Mutating an antibody Fv against an AMP-dependent synthetase/ligase domain

The target is an AMP-dependent synthetase/ligase domain-containing protein from Pseudomonadota.

Target sequence: MTETQAGIYTRPGDALDAAANGAGRPGPGTEVRTVDAEGRRCAAGEEGELQVRGCLLFPGFFDNAEANQAAFTPDRWYRTGDLATMDAAGNVAITGRNKDIINRGGVKFNPRDVEDLLDSHPKILQSAIVPMPDPVLGERACCFVTLRPGAVRLALEEVTEFLLQHNIAKTKLPERLVIVAEMPLTPTRKIIKGRLKLPA

Starting antibody, numbered sequentially along each chain: VH: EVQLVQSGAEVKKPGESLRISCKGSGYTDTSYYISWVRQMPGKGLEWMGRIDPEDSDTNYSPSFQGHVTLSADKSISTAYLQWSSLKASDTAIYYCARETQVSALGLESWGQGTLVTVSS VL: DIQMTQSPSSLSASVGDRVTITCRASQSFDDELNWYQQKPGKAPKLLIYATSYLQSGVPSRFSGRLSGTDFTLTISSLQPEDFATYYCQQDDGYTETFGQGTKVEIK

All structures and changes in binding described here are predictions; none has been measured.

1. Heavy Val102, in CDR-H3, rests against target Glu182 and forms a backbone hydrogen bond with target Leu185. Does heavy V102M bind more tightly or more loosely than the starting design, our initial incumbent? More tightly, by prediction, and it becomes the incumbent. Methionine keeps both contacts and also reaches target Met183 and Pro184. Its longer, flexible side chain probably covers surface that valine cannot, outweighing losses elsewhere, such as the salt bridge from light Asp30 to target Arg97.

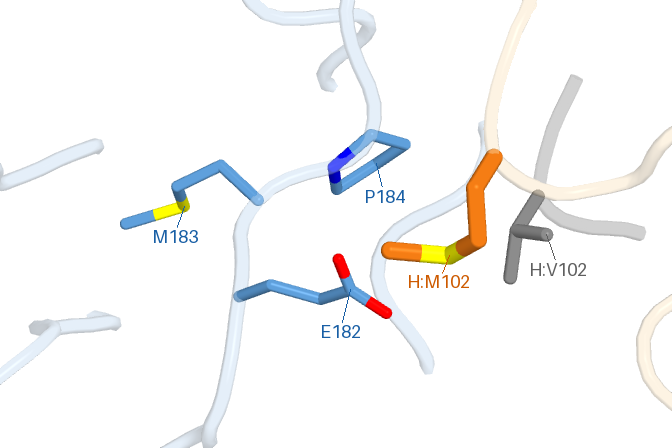
Heavy V102M, with the old side chain in gray, the new one in orange, and target Glu182, Met183 and Pro184 in blue. Only one of the repeated predictions is pictured each time, with dashes for its possible hydrogen bonds; the text goes by what most predictions agree on, which may be fewer bonds.

2. This design combines heavy D52G and S103T with light S28I and L54V. Heavy Asp52 forms a salt bridge with target Lys197, heavy Ser103 has a backbone hydrogen bond to target Arg195, light Ser28 pairs backbones with target Thr80, and light Leu54 has no steady contact. Is predicted binding better or worse? Worse, so the incumbent stays. The antibody repositions, and light Ile28 meets target Leu16 and Asp82, but heavy Gly52 loses the bridge and heavy Thr103 only grazes the target. Those polar losses are plausible causes, though no mutation is isolated.

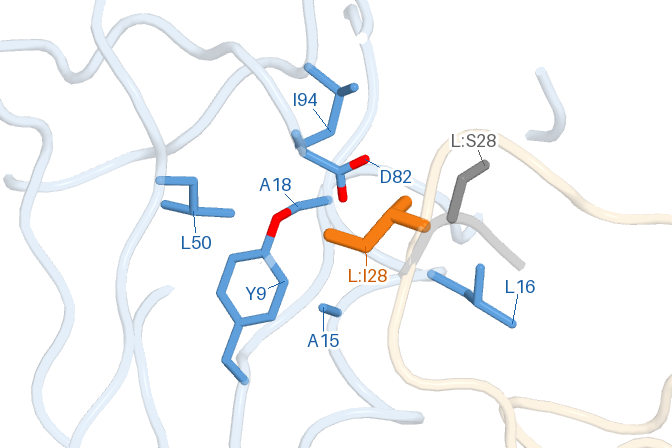
Light S28I near target Leu16, Asp82 and Ile94, with the old binder laid onto the new pose.

3. Take heavy D52G with light Y53R, D91Y and G93S. Heavy Asp52 bridges to target Lys197 and light Asp91 to target Arg195, while light Tyr53 brushes target Thr188 and light Gly93 brushes target residues around Gly194. Do these mutations hurt predicted binding? Yes, badly, and the design is dropped. No reliable placement emerges, so new contacts cannot be read. Removing acids that face basic residues, while adding an arginine, probably spoils the charge match.

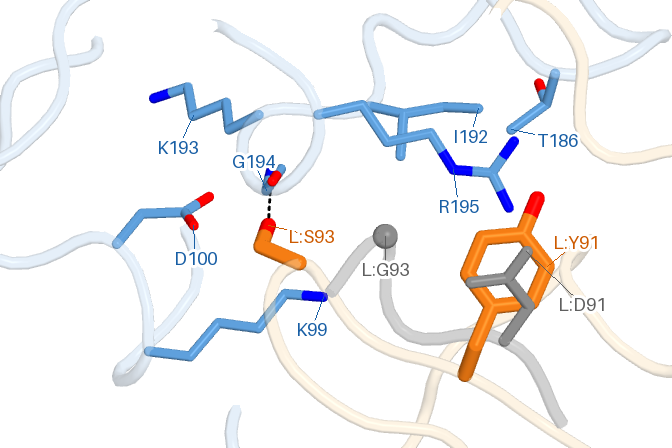
Light G93S and D91Y near target Lys99, Ile192, Gly194 and Arg195.

4. Consider heavy Y32F, T100S, M102L and G106A. Heavy Tyr32 and Gly106 have no steady contacts, heavy Thr100 makes a backbone hydrogen bond to target Arg195, and heavy Met102 lies along target residues 182 to 185. Does this make a weaker binder? Yes, weaker in the prediction, and the incumbent stands. The pose moves, heavy Leu102 only skims target Pro187, and heavy residues 100, 101 and 103 lose their bonds to target Arg195. Branched leucine may fit less well than methionine, but the other mutations could also unsettle CDR-H3.

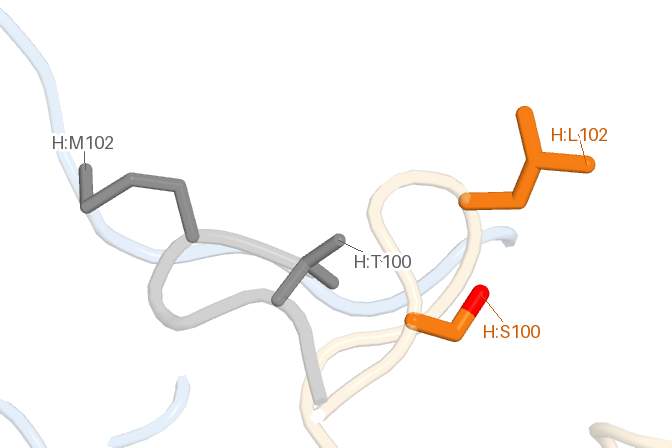
Heavy M102L and T100S, with the old binder laid onto the new pose and no target residue close enough to draw.

5. Here heavy R50L and S103Y join light D30Y and S52D. Heavy Arg50 sits near the like-charged target Arg195, to which heavy Ser103 makes a backbone hydrogen bond. Light Asp30 bridges to target Lys190 but lies near the acidic target Asp82, and light Ser52 has no steady partner. Tighter or looser? Much looser, as predicted, and nothing is kept. The complex has no dependable arrangement. Tyrosines may crowd sites that held small polar residues, masking any benefit from removing the like-charge pairs.

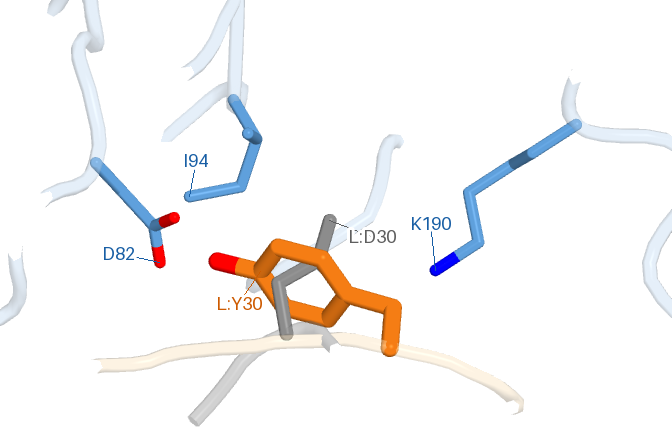
Light D30Y near target Asp82, Ile94 and Lys190, with the variant laid onto the earlier design's pose.

6. Heavy Tyr32 has no steady contact, while heavy Asp55 in CDR-H2 forms a salt bridge with target Lys197. Do heavy Y32D and D55L improve or worsen predicted binding? They worsen it greatly and are discarded. The antibody cannot be placed with confidence. Leucine offers the lysine no countercharge, although replacing an aromatic ring with aspartate could also disturb CDR-H1.

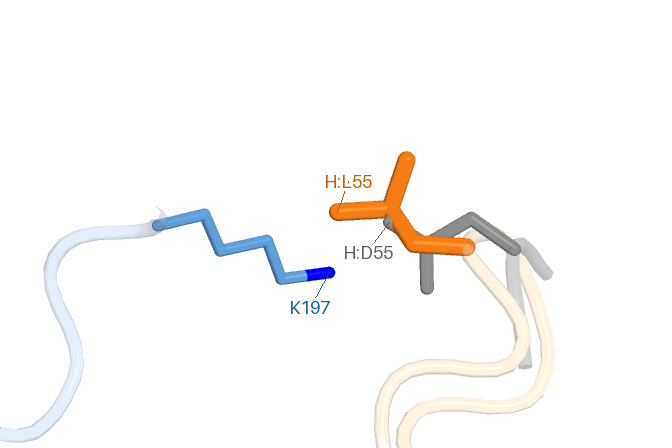
Heavy D55L beside target Lys197, with the variant laid onto the earlier design's pose.

7. Now take heavy S31D, T58I and T100N with light D30Q. Heavy Ser31 and Thr58 lack steady contacts, heavy Thr100 has its backbone bond to target Arg195, and light Asp30 lies between target Lys190 and Asp82. Would this design bind more tightly or more loosely than the incumbent? More tightly, in the prediction, and all four mutations carry forward. Light Gln30 gives up the salt bridge but hydrogen-bonds to target Asp82 and the Gly96 backbone, and nestles against target Ile94 and Arg97. Heavy Asn100 keeps the backbone bond, heavy Ile58 stays clear, and heavy Asp31 lands near the like-charged target Glu182. A neutral amide that turns repulsion into hydrogen bonding is an attractive explanation, but this design cannot assign the credit.

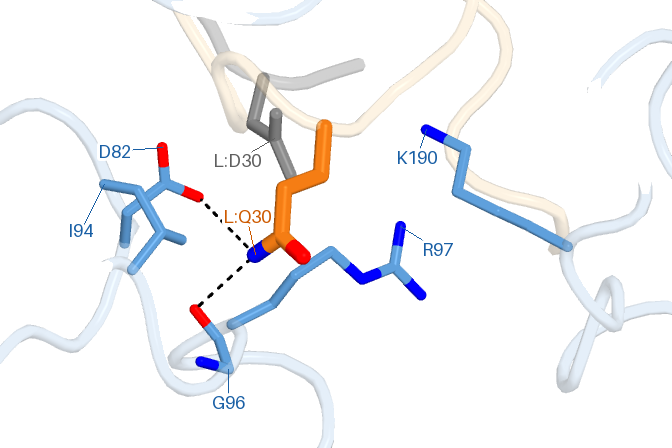
Light D30Q among target Asp82, Ile94, Gly96, Arg97 and Lys190.

8. Heavy Asp55 forms a salt bridge with target Lys197, and heavy Asp57 leans against the same lysine. Is binding expected to be better or worse with heavy D55E and D57N? Probably worse, so the incumbent remains. Heavy Glu55 preserves the bridge, but heavy Asn57 loses contact, and light Tyr53 leaves target Pro187. The lysine may prefer the full cluster of short acidic side chains.

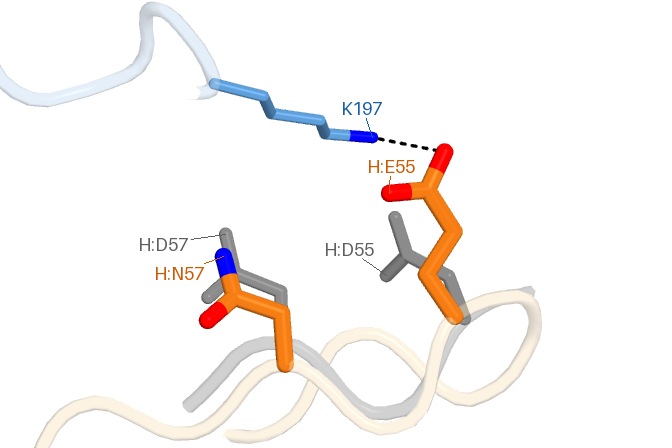
Heavy D55E and D57N around target Lys197.

9. Light Gly93, in CDR-L3, only brushes target Ile192, Gly194 and Arg195. Does light G93Y hurt predicted binding? Yes, it does, and glycine is retained. Tyrosine presses against target Lys99, Lys193 and Gly194 and hydrogen-bonds to target Asp100, while the antibody changes position. The added contacts do not explain the decline; perhaps the loop needs glycine's small size or backbone freedom.

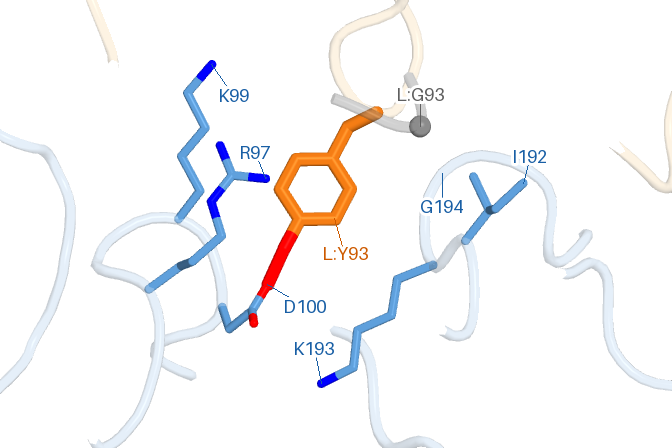
Light G93Y near target Lys99, Asp100, Lys193 and Gly194.

10. Heavy Tyr32 has no steady partner, while light Glu32 in CDR-L1 lies against target Thr186 and hydrogen-bonds to target Thr188. Do heavy Y32F and light E32V make a weaker binder? No, a stronger one is predicted, and it becomes the incumbent. The pose adjusts, light Val32 keeps the Thr186 contact without the hydrogen bond, and heavy Phe32 stays off the target. A small nonpolar residue may avoid the cost of partly burying a charge, though the two mutations are not separated.

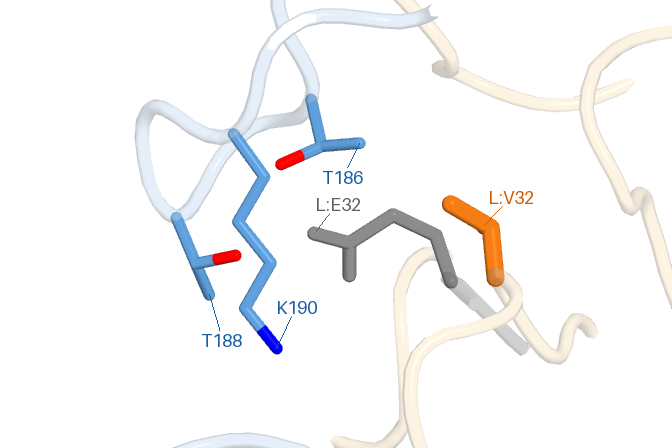
Light E32V near target Thr186, Thr188 and Lys190.

11. In CDR-L2, light Thr51 has no steady contact and light Tyr53 rests on target Pro187. Tighter or looser after light T51N and Y53L? Looser, by prediction, so neither is kept. Light Leu53 still meets the proline and light Asn51 finds no partner, but the antibody shifts, breaking the light Gln30 bond to target Asp82 and the light Asp31 bridge to target Lys99. An aromatic face may seat the proline better, or the change at 51 may disturb neighboring CDR-L1.

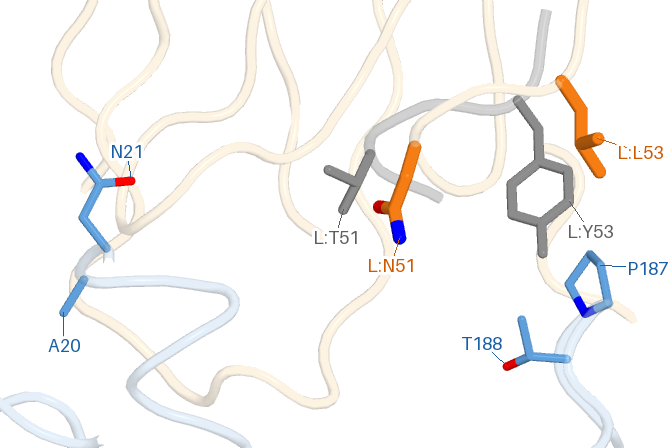
Light Y53L and T51N near target Ala20, Asn21, Pro187 and Thr188.

12. Light Gln30 hydrogen-bonds to target Asp82 and the Gly96 backbone and sits against target Ile94 and Arg97. Does light Q30L improve or worsen predicted binding? It worsens it, and glutamine stays. Leucine makes only glancing contacts in an altered pose, and light Ala25 and Ser28 lose their hydrogen bonds to the target as well. This lone mutation suggests that the amide anchors CDR-L1 in a way that a similarly sized hydrocarbon cannot.

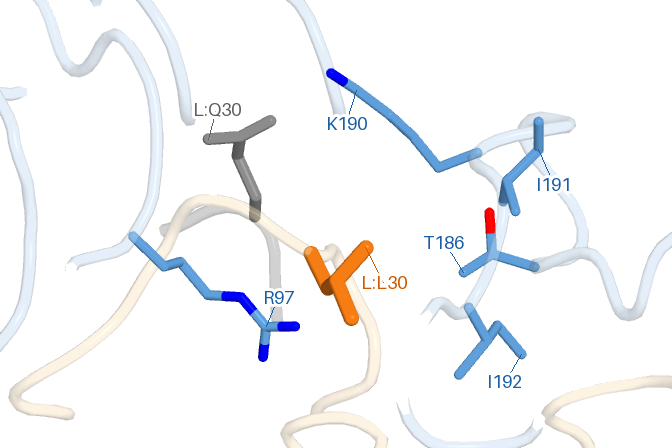
Light Q30L near target Arg97, Thr186, Lys190 and Ile192, with the old binder laid onto the new pose.

13. Heavy Tyr33, in CDR-H1, lies against target Arg195. Would heavy Y33L bind more tightly or more loosely than the incumbent? More loosely, the prediction says, so tyrosine stays. Leucine still touches the arginine, but the antibody sits differently. An aromatic ring can interact favorably with a positive guanidinium group, which may be what leucine lacks.

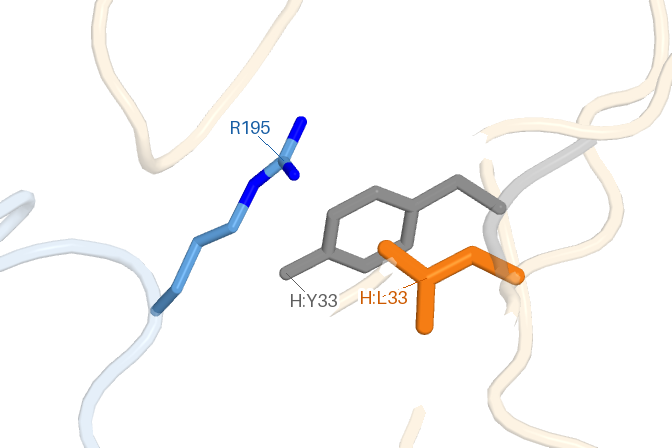
Heavy Y33L beside target Arg195.

14. This design carries heavy A104G and L105Y with light A50F and G93F. Heavy Ala104 contacts target Thr186, light Ala50 contacts target Pro187, heavy Leu105 skims that proline, and light Gly93 skims target residues around Gly194. Is predicted binding better or worse? Far worse, and the design is set aside. No trustworthy pose results. The added rings may overfill close quarters, and phenylalanine at light 93 echoes the tyrosine of design 9, but the blame cannot be divided.

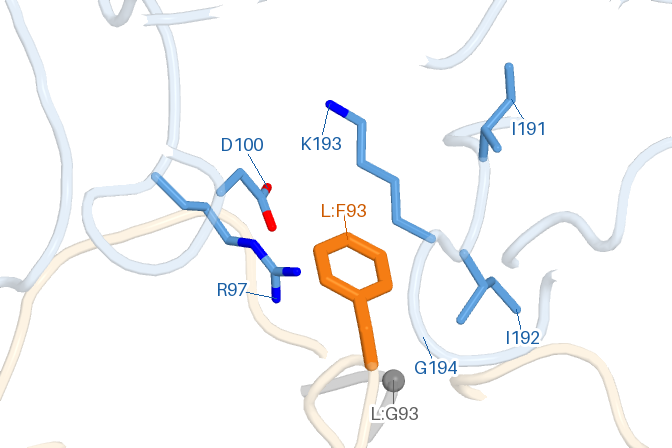
Light G93F near target Arg97, Asp100, Ile192 and Gly194, with the variant laid onto the earlier design's pose.

15. Heavy Leu105, in CDR-H3, makes only slight contact with target Pro187. Does heavy L105I hurt binding? No, predicted binding is essentially unchanged, and the incumbent stays. Isoleucine grazes the same proline, so a like-sized hydrophobic swap at this marginal contact appears to matter little.

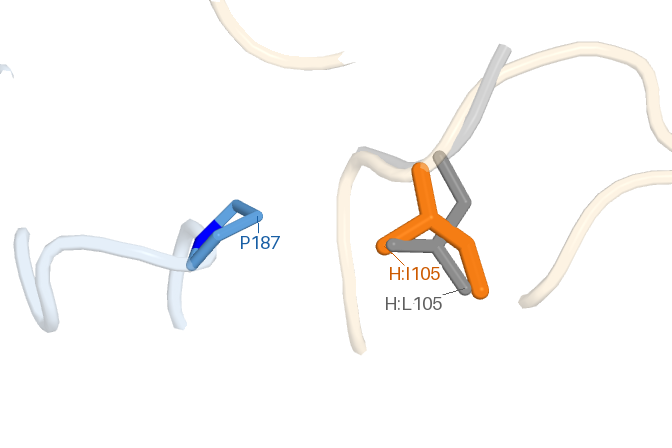
Heavy L105I beside target Pro187.

16. Consider light A50L, G93K, Y94R and E96P. Light Ala50 touches target Pro187, light Tyr94 rests on target Gly194, and light Gly93 and Glu96 brush target Arg195. Do these make a weaker binder? Yes, far weaker by prediction, and none is kept. Light Leu50 adds target Thr186, light Lys93 meets target Lys99, light Arg94 reaches target Leu196 and Leu198, and light Pro96 loses touch. The pose moves, separating heavy Tyr33 from target Arg195 and breaking CDR-L1 backbone bonds. Extra positive charge beside a basic surface is a likely liability, and proline may also reshape the loop.

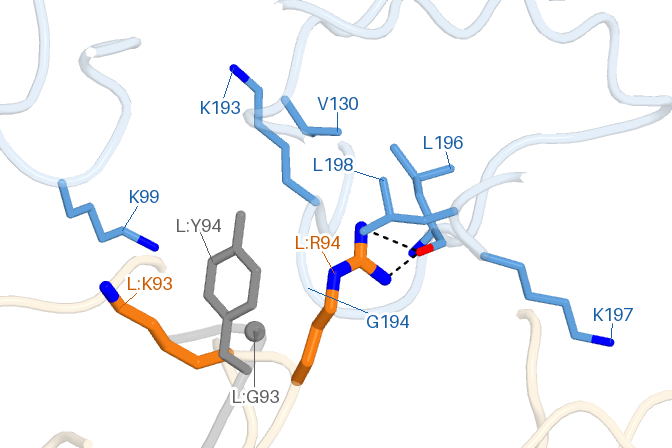
Light Y94R and G93K near target Lys99, Gly194, Leu196 and Leu198.

The best overall is design 10, which carries heavy S31D, Y32F, T58I, T100N and V102M with light D30Q and E32V. It has a confidently modelled interface and is predicted to bind far better than the start.

Final sequence: VH: EVQLVQSGAEVKKPGESLRISCKGSGYTDTDFYISWVRQMPGKGLEWMGRIDPEDSDINYSPSFQGHVTLSADKSISTAYLQWSSLKASDTAIYYCARENQMSALGLESWGQGTLVTVSS VL: DIQMTQSPSSLSASVGDRVTITCRASQSFQDVLNWYQQKPGKAPKLLIYATSYLQSGVPSRFSGRLSGTDFTLTISSLQPEDFATYYCQQDDGYTETFGQGTKVEIK

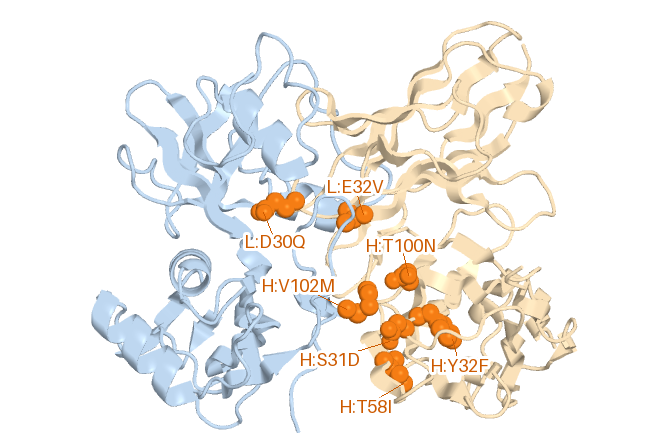
The whole final complex, with the target in pale blue, the binder in pale orange and side chains that differ from the start as orange spheres.

The predictions favor acidic side chains facing the target's basic residues: heavy Asp52, Asp55 and Asp57 around target Lys197, heavy Glu99 and light Asp91 at target Arg195, and light Asp31 and Asp92 at target Lys99. Target Arg195 also takes an aromatic ring at heavy 33 and backbone hydrogen bonds from CDR-H3. Along target residues 182 to 187, they favor methionine at heavy 102, small nonpolar residues at heavy 104 and light 32 and 50, and tyrosine at light 53. Near target Asp82 and Gly96, they favor a neutral amide at light 30, with neighboring CDR-L1 residues bonding to target Tyr78, Thr80 and Gly81.

Single mutations give the firmest support, for heavy Met102 and Tyr33 and light Gln30 and Gly93; the other preferences rest on contacts and combined mutations. The predictions argue against stripping acids from the basic patch, adding positive charge or bulk to CDR-L3, and assuming that more contacts mean tighter binding.